Side-chain swaps in a minibinder for a Nostoc CAP domain

The target is a CAP domain-containing protein from Nostoc.

Target sequence: MIKRTIYGVALGTIVLSSGAIATPVTNSTFTPVSSSISSDAFKIAASSINTTALEQSVFNQINSYRTSQRLPALTRNSAIDNQARIHSQNMASGKVPFGHTGFSQRIQAIGISYTSAGENVAYNQGSTDPATTAVQGWLKSPGHLANIRGNFNKTGIGVASNSAGKVYFTQIFLR

Starting binder sequence: MTEEKLREIAEEIYEEVGIEFTEEGFEEFFSEEGKDQILSYMYSNRPGKYTEKDIEEIEALYDKYLKKKSQ

Structure prediction before any mutation:
């Protein structure tokens, strides 16, 4: 995919895609055609992505949804988080395509006994609230919503971003 | 492999989330976003309900439809 020109995209153009779009951003910083003020604002914005905070936000919103539906809350598990982070990192770096490649191996690697497992993935770019954008996308998507409503009791969330400013989300569910 | 199998999966999803299945709703599955949600659902119902062959058949169906649209 064409690199969404970073701050040009931030000026109100957001490309949301469920597909794996290869975004070639060849450097972490590039000279804007305009003023140096734009460059400083871009660097500050890029350095403020807090993936740990995004992971917590996804967890809170998913459990808020589940309890609003009278479904049991999920327990967050760090071993599940770790595998979700690895997958998000692999998608963000381009090591694997966007999607569920390696799902069975990922679930096995968690090392927890389970009777069922599920996975939702998402990415977005240029969002002022990437976690809410991801969760709202899942909740409006019947297939992803079915997983969120599933008969699971454990979950983990992994978030990773790349130099293009794409933020990738993986949520894994276990029972 | 067929649109019929995709329809069966979509009907199951709609029933599971409590939404009435309609032809308009089914047509929304023929997109990149539709592919993503179908595969996410199918992977999440393995190994009991969907096999690797089922996944491959659905992926091939989507490659056909989405490649056609991109032309």
């Amino acid at each position: 995919m064409i690199k969404r020109t970073i701050y040009g995209v931030a000026l109100g153009t957001i490309v949301l895609s469920s597909g794996a779009i290869a975004t070639p951003v060849t450097n972490s910083t590039f000279t804007p055609v305009s003023s140096s003020i734009s460059s400083d604002a871009f660097k500050i914005a890029a350095s403020s992505i807090n993936t740990t905070a995004l992971e917590q936000s996804v967890f809170n919103q998913i459990n808020s949804y589940r309890t609003s539906q009278r479904l049991p809350a999920l327990t967050r598990n760090s071993a599940i988080d770790n595998q979700a982070r690895i997958h998000s990192q692999n998608m963000a770096s381009g090591k694997v395509p966007f999607g569920h490649t390696g799902f069975s191996q990922r679930i096995q690697a968690i090392g927890i006994s389970y009777t069922s497992a599920g996975e939702n993935v998402a990415y977005n770019q240029g969002s002022t609230d990437p976690a809410t954008t991801a969760v709202q996308g899942w909740l409006k998507s019947p297939g992803h919503l079915a997983n969120i409503r599933g008969n699971f009791n454990k979950t983990g969330i992994g978030v990773a971003s790349n130099s293009a400013g794409k933020v990738y989300f993986t949520q894994i569910f276990l029972r | 492999m067929t649109e019929e199998k995709l329809r069966e999966i979509a009907e199951e999803i709609y029933e599971e989330v409590g939404i009435e299945f309609t032809e308009e709703g089914f047509e929304e599955f023929f997109s990149e976003e539709g592919k993503d949600q179908i595969l996410s659902y199918m992977y999440s119902n393995r190994p009991g309900k969907y096999t690797e062959k089922d996944i491959e058949e659905i992926e091939a169906l989507y490659d056909k439809y989405l490649k056609k649209k991109s032309q």

All structures here are predicted, and every binding outcome is computed from them rather than measured.

Is it worth putting Q37L and Y41S into the binder? Probably not; binding is predicted to fall sharply. In the parent sequence, Gln37 on helix 3 hydrogen-bonds to the target's Ser141 and Gly143 backbone, while the binder's Tyr41 rests against target Ala146. The mutant cannot be placed reliably. Leucine's side chain cannot make those bonds, and serine offers little packing surface, so either swap could contribute.

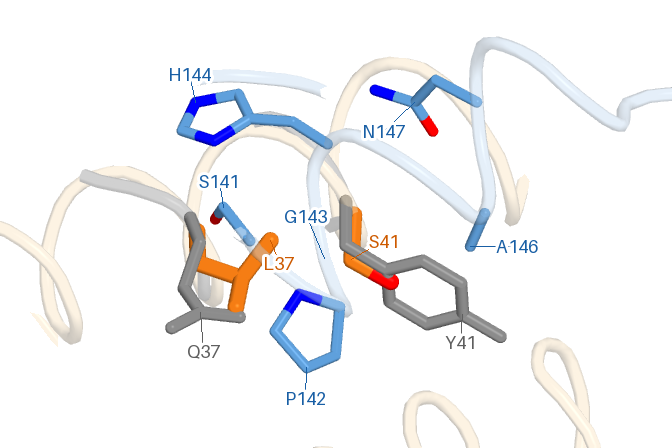
Q37L and Y41S are overlaid on the parent pose near target Ser141, Gly143 and Ala146, with old side chains gray, new ones orange and target residues blue. Here and below, any dashes link polar atoms that lie close in one sampled model; some don't hold up in repeat predictions, and the text doesn't count them.

Do E8K, E16N, Q37D and L61F make the binder–target association less stable? No, it is predicted to become more stable. Binder Asp37 keeps glutamine's hydrogen bonds and adds bonds to the side chain and backbone of target His144. A short carboxylate suits the exposed backbone NH groups at the start of a helix, which may explain the gain, though the swap is not tested alone. Binder Asn16 only grazes target Ala146, where glutamate packed, and binder positions 8 and 61 make no lasting contact. All four swaps enter the parent sequence.

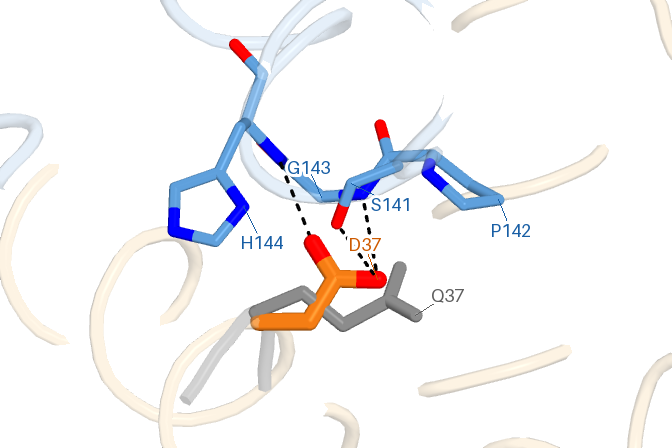
Q37D is shown beside target Ser141, Pro142, Gly143 and His144.

Would E33Y, D36L, D37V and Y41N hurt the binder's grip? Yes, they are expected to weaken it greatly. No dependable bound arrangement emerges. The parent's Asp36 hydrogen-bonds to target His100 and His144, so making both it and neighbouring Asp37 hydrophobic probably strips away important polar pairing. The binder also gives up the Tyr41 ring that lay against target Gly143 and Ala146.

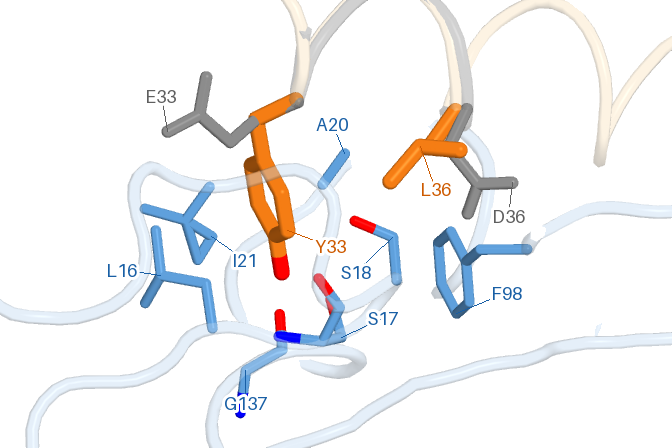
E33Y and D36L are overlaid on the parent pose near target Ser18, Ile21 and Phe98.

How does the mutant with D36N and N45R stack up against the parent sequence? Ahead of it in predicted binding. Binder Asn36 gives up the bond to target His100 but keeps one to His144, gains one to the Val121 backbone, and nestles against Phe98 and His144. Unlike aspartate, its amide can donate hydrogen bonds as well as accept them. The longer Arg45 on the binder bonds to target Asn147, where asparagine had no regular partner. Either may help, and both are carried forward.

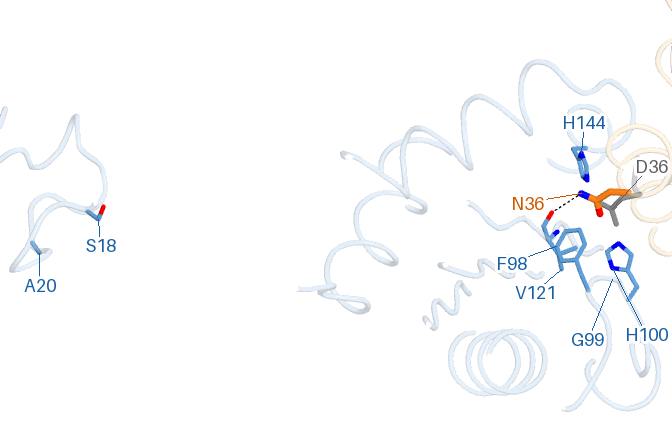
D36N is shown among target Phe98, His100, Val121 and His144.

Are Y14M, N16L and S44L worth making? Probably not; a large loss of binding is predicted. The parent's Ser44 sits against target Gly118 and hydrogen-bonds to the Glu119 backbone and Asn147. Leucine loses these bonds and meets target Phe152 as the binder shifts, suggesting a poor fit in a tight polar spot. Binder residue 14 moves from target Pro142 to Ile6, and the binder's Leu16 finds no partner. New contacts from binder Arg45 apparently cannot compensate.

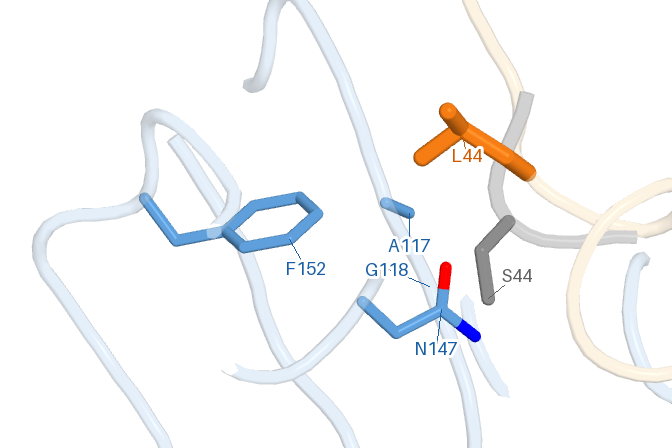
S44L is shown near target Gly118, Asn147 and Phe152, with the parent overlaid on the new pose.

Do D37Q and Y43F make the association less stable? Yes, computed stability drops. Binder Phe43 lies against target His100 and Phe103 just as tyrosine did, whereas binder Gln37 loses aspartate's hydrogen bonds to target His144. That makes position 37 the likelier cause.

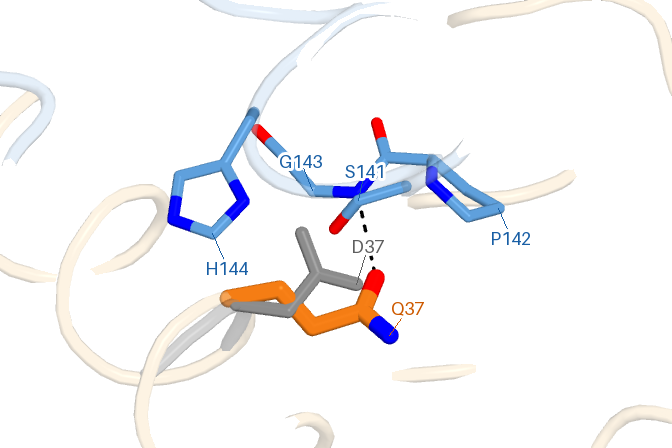
D37Q is shown with target Ser141, Gly143 and His144.

Would I13A, V17I, N36S and D37A loosen the binder's hold? Yes, severely, according to the prediction, which finds no convincing placement. Alanine cannot supply the side-chain bonds of binder Asp37, and serine may be too short to replace Asn36. The helix 1 swaps also alter side chains that covered target Pro142, Gly143, Leu145 and Ala146.

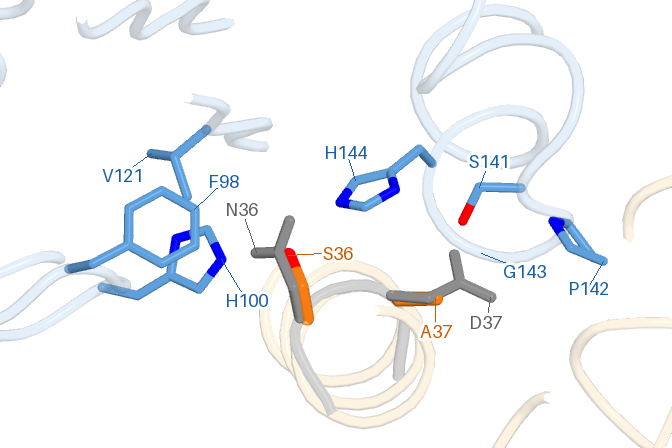
D37A and N36S are overlaid on the parent pose near target Phe98, Val121, Ser141 and His144.

How does the mutant with L39V, S40L and Y41S compare with the parent sequence? Far behind it in predicted binding. Its position on the target is uncertain. The parent's Leu39 only brushes target His100, but its Ser40 hydrogen-bonds to target His100 and His144. Leucine might crowd those histidines, and removing the binder's Tyr41 ring may add to the cost.

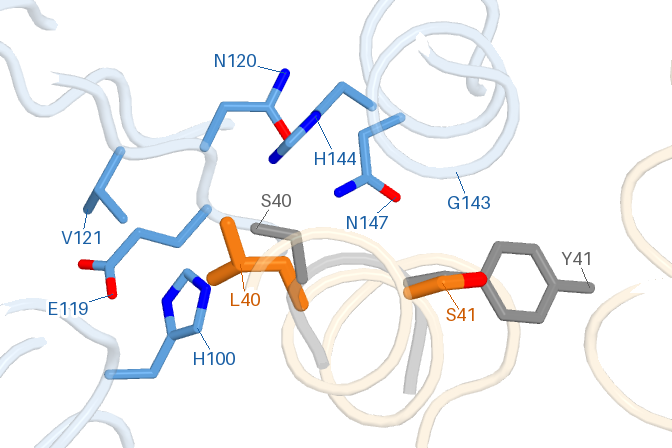
S40L and Y41S are overlaid on the parent pose near target His100, His144 and Asn147.

Is there a case for D37Y with R45K? Probably not; binding is predicted to drop steeply, with no trustworthy complex. Tyrosine is neutral and probably too bulky for the niche binder Asp37 occupies beside target Ser141. Lysine keeps arginine's charge but may not reproduce its bond to target Asn147.

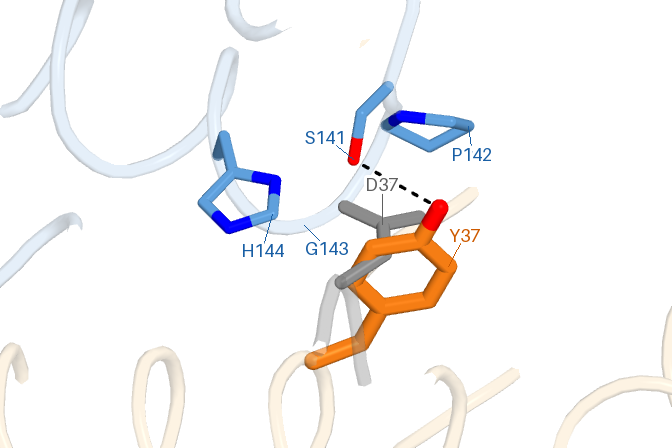
D37Y is shown beside target Ser141, Pro142, Gly143 and His144.

Do N36E, D37Y and E59I destabilize the association? Yes, it is modelled as far less stable, and the binder has no clear placement. Its Glu59 had no regular target contact, so suspicion falls on positions 36 and 37, where larger side chains replace the short ones bonded to target His144.

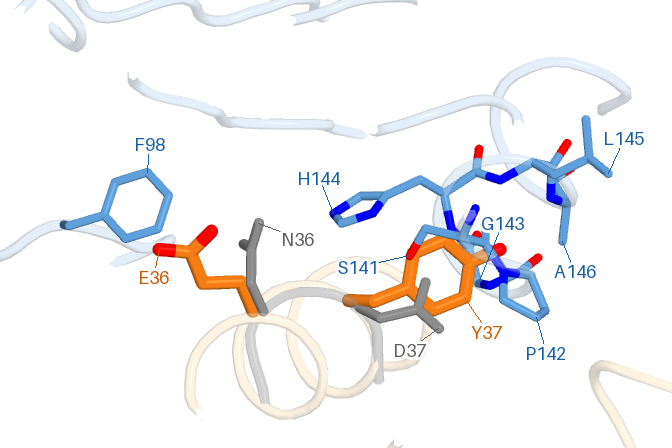
D37Y and N36E are overlaid on the parent pose near target Phe98, Ser141 and His144.

Would I13M and R45Q hurt the grip? Yes, a much weaker grip is predicted. Binder Met13 still covers target Pro142 and Gly143, but Gln45 on the binder only skims target Asn147, losing arginine's hydrogen bond. Binder Ser40 also loses its bond to target His144. These losses may contribute, but do not clearly explain so large a drop.

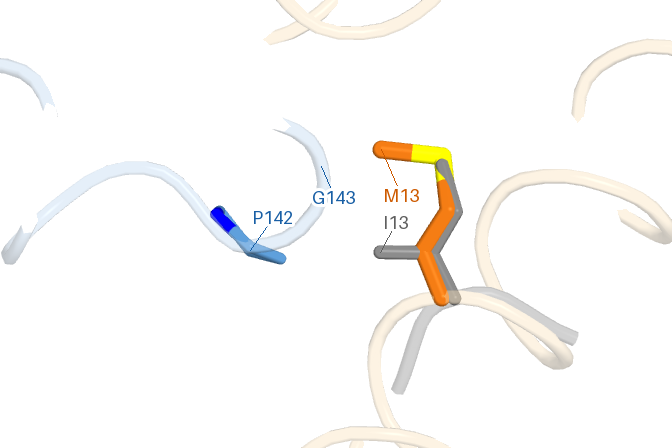
I13M is shown against target Pro142 and Gly143.

Where do I13V, N16H and D37Y leave the binder relative to the parent sequence? Far behind in computed binding, without a reliable bound position. Valine trims a side chain that touched target Pro142, and binder Asn16 was peripheral. Losing the binder's Asp37 bonds is again a plausible cause.

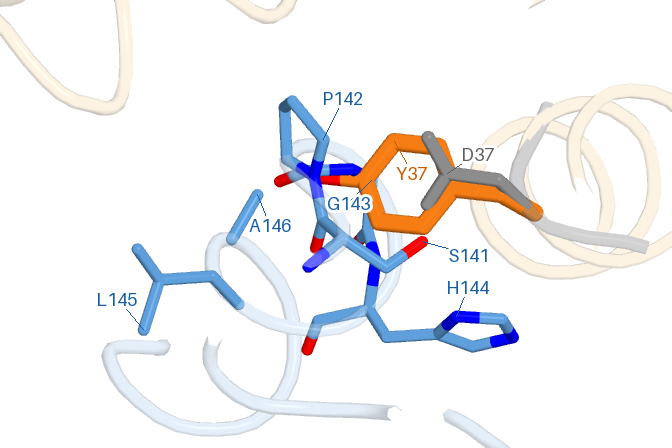
D37Y is overlaid on the parent pose along target Ser141 to Ala146.

Is D37Y worth pairing with S44Q? Probably not; predicted binding falls a long way, and no credible docking emerges. Both swaps enlarge short hydrogen-bonding side chains, which could keep binder helix 3 from approaching the target backbone at Gly143 and Glu119.

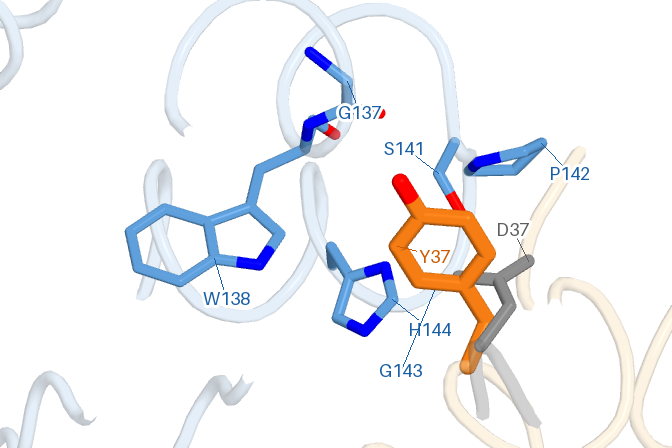
D37Y is overlaid on the parent pose near target Trp138, Ser141 and His144.

Do D37Q and S44G make the complex less stable? Yes, lower stability is predicted. Binder Gln37 again lacks the bonds to target His144. Glycine removes the binder's Ser44 hydroxyl and its bonds to target Glu119 and Asn147, leaving only glancing contacts. Small size alone may therefore not suffice at position 44.

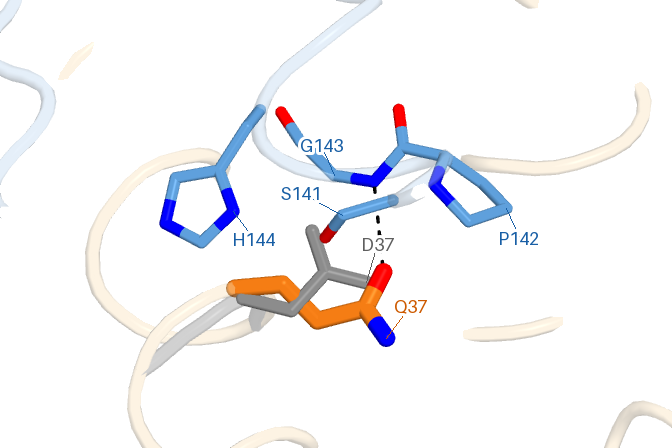
D37Q is shown near target Ser141 and His144, with the parent overlaid on the new pose.

Would F29Y, R46L and P47G weaken the binder's hold? No, they are predicted to improve it. Binder Tyr29 newly brushes target Pro142 and Gly143, and binder Leu46 grazes target Phe103 as well as Ser104. Gly47 in the binder's loop makes no lasting contact, while its Asp37 loses a bond to target His144 and packing against Ser141. The contacts do not readily explain the gain, though a more flexible loop might help. All three swaps join the parent sequence.

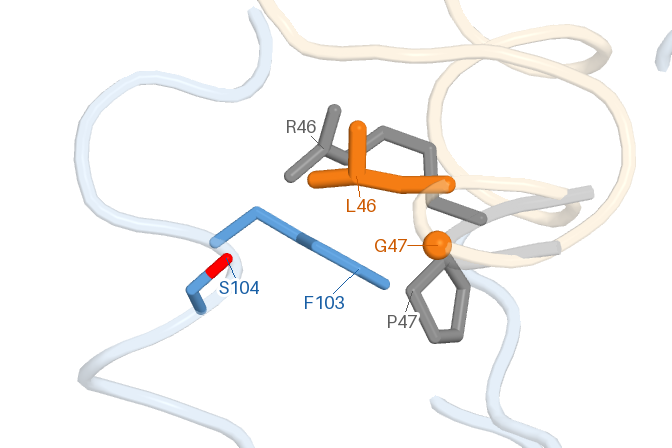
R46L and P47G are shown near target Phe103 and Ser104, with the parent overlaid on the new pose.

How does the mutant with I13F, V17I and E32D measure up? Far behind the parent sequence in predicted binding. Binder Phe13 keeps isoleucine's partners, Ile17 loses touch with target Ala146, and binder position 32 stays out of steady contact. The binder shifts, parting its Ser44 from target Gly118 and breaking its Arg45 bond to target Asn147. Extra bulk on helix 1 may displace helix 3.

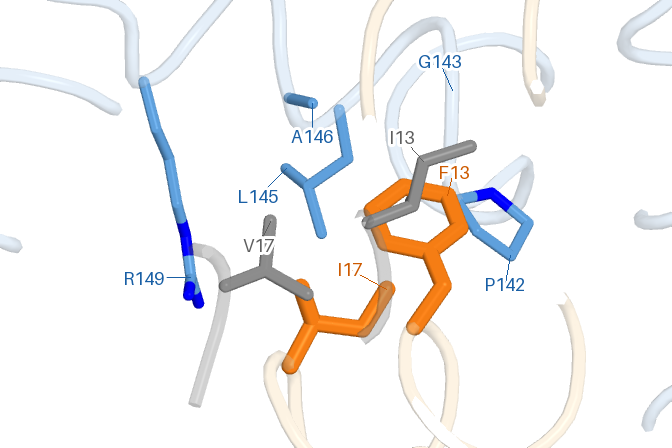
V17I and I13F are shown against target Pro142, Gly143, Leu145 and Ala146.

Are E27D, L39Q, Y41F and Y43N worth adopting? Probably not; much poorer binding is expected, and the complex is ill defined. Y43N removes the ring that met target His100 and Phe103, a contact phenylalanine preserved earlier. That is a plausible cause, but it cannot be separated from the other swaps, including loss of the binder's Tyr41 hydroxyl.

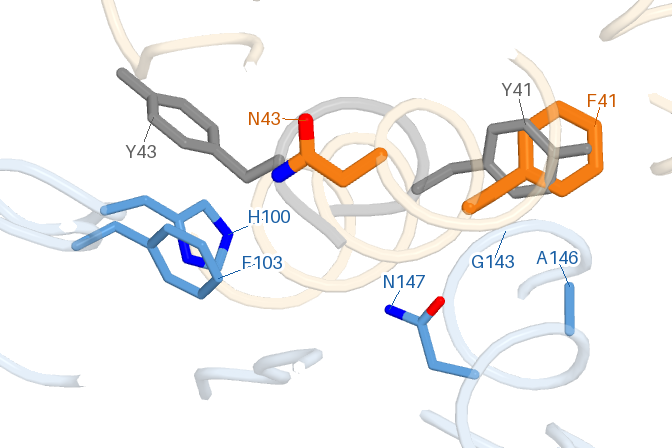
Y41F and Y43N are overlaid on the parent pose near target His100, Phe103 and Ala146.

Do F30L, E33N and N36F make the association less stable? No, predicted stability is about the same. In a shifted pose, binder Phe36 keeps contact with target Phe98 but loses the bonds to Val121 and His144. Binder residue 33 leaves target Tyr7 and Val9 to graze Leu11, while binder residue 30 remains without a partner. Aromatic packing may offset the lost bonds. The parent sequence is retained.

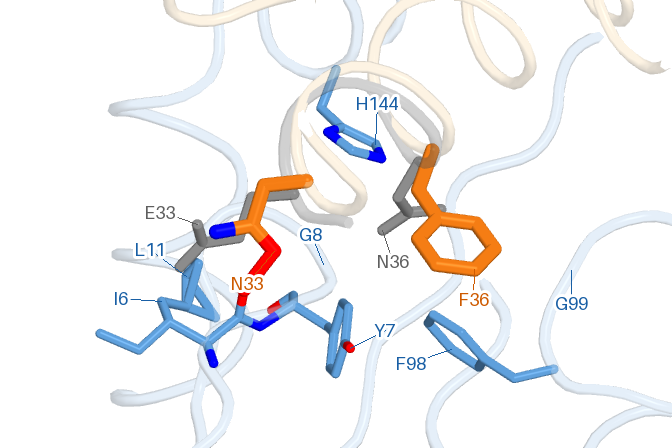
N36F and E33N are shown near target Tyr7, Leu11, Phe98 and His144.

The best design overall carries E8K, E16N, F29Y, D36N, Q37D, N45R, R46L, P47G and L61F, and is predicted to bind far better than the starting binder.

Final binder sequence: MTEEKLRKIAEEIYENVGIEFTEEGFEEYFSEEGKNDILSYMYSRLGGKYTEKDIEEIEAFYDKYLKKKSQ

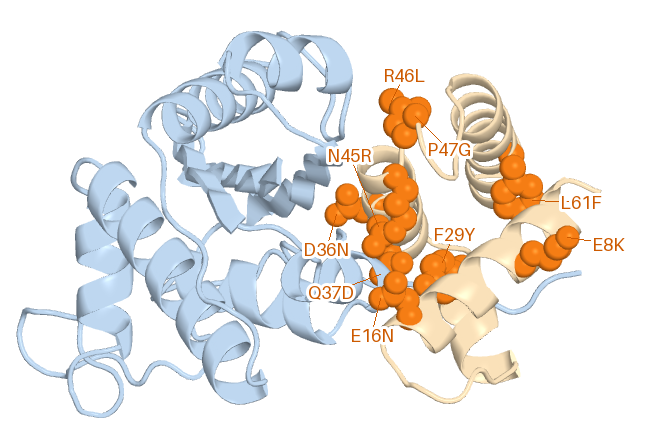
The final complex is shown with the target pale blue, the binder pale orange and side chains that differ from the start as orange spheres.

The predictions favor a binder whose helix 3 brings short polar side chains close to the target: Asp37 for target Ser141 and the Gly143 backbone, and serines at 40 and 44 near target Asn147, which the binder's longer Arg45 also reaches. Binder Asn36 suits target Val121 and His144, although phenylalanine is tolerated there in one combination.

Around this polar centre, they favor rings at binder positions 41 and 43, against target Ala146 and Phe103 respectively, and the binder's Ile13, Tyr14 and Val17 around target Pro142. Binder Tyr29, Leu46 and Gly47 are favored as a group. Every mutant combines swaps, so lessons about single positions remain inferences, but the predictions argue against replacing the binder's Asp37 or Arg45, enlarging its serines at 40 and 44, removing its rings at 41 and 43, or reshaping its helix 1 contacts.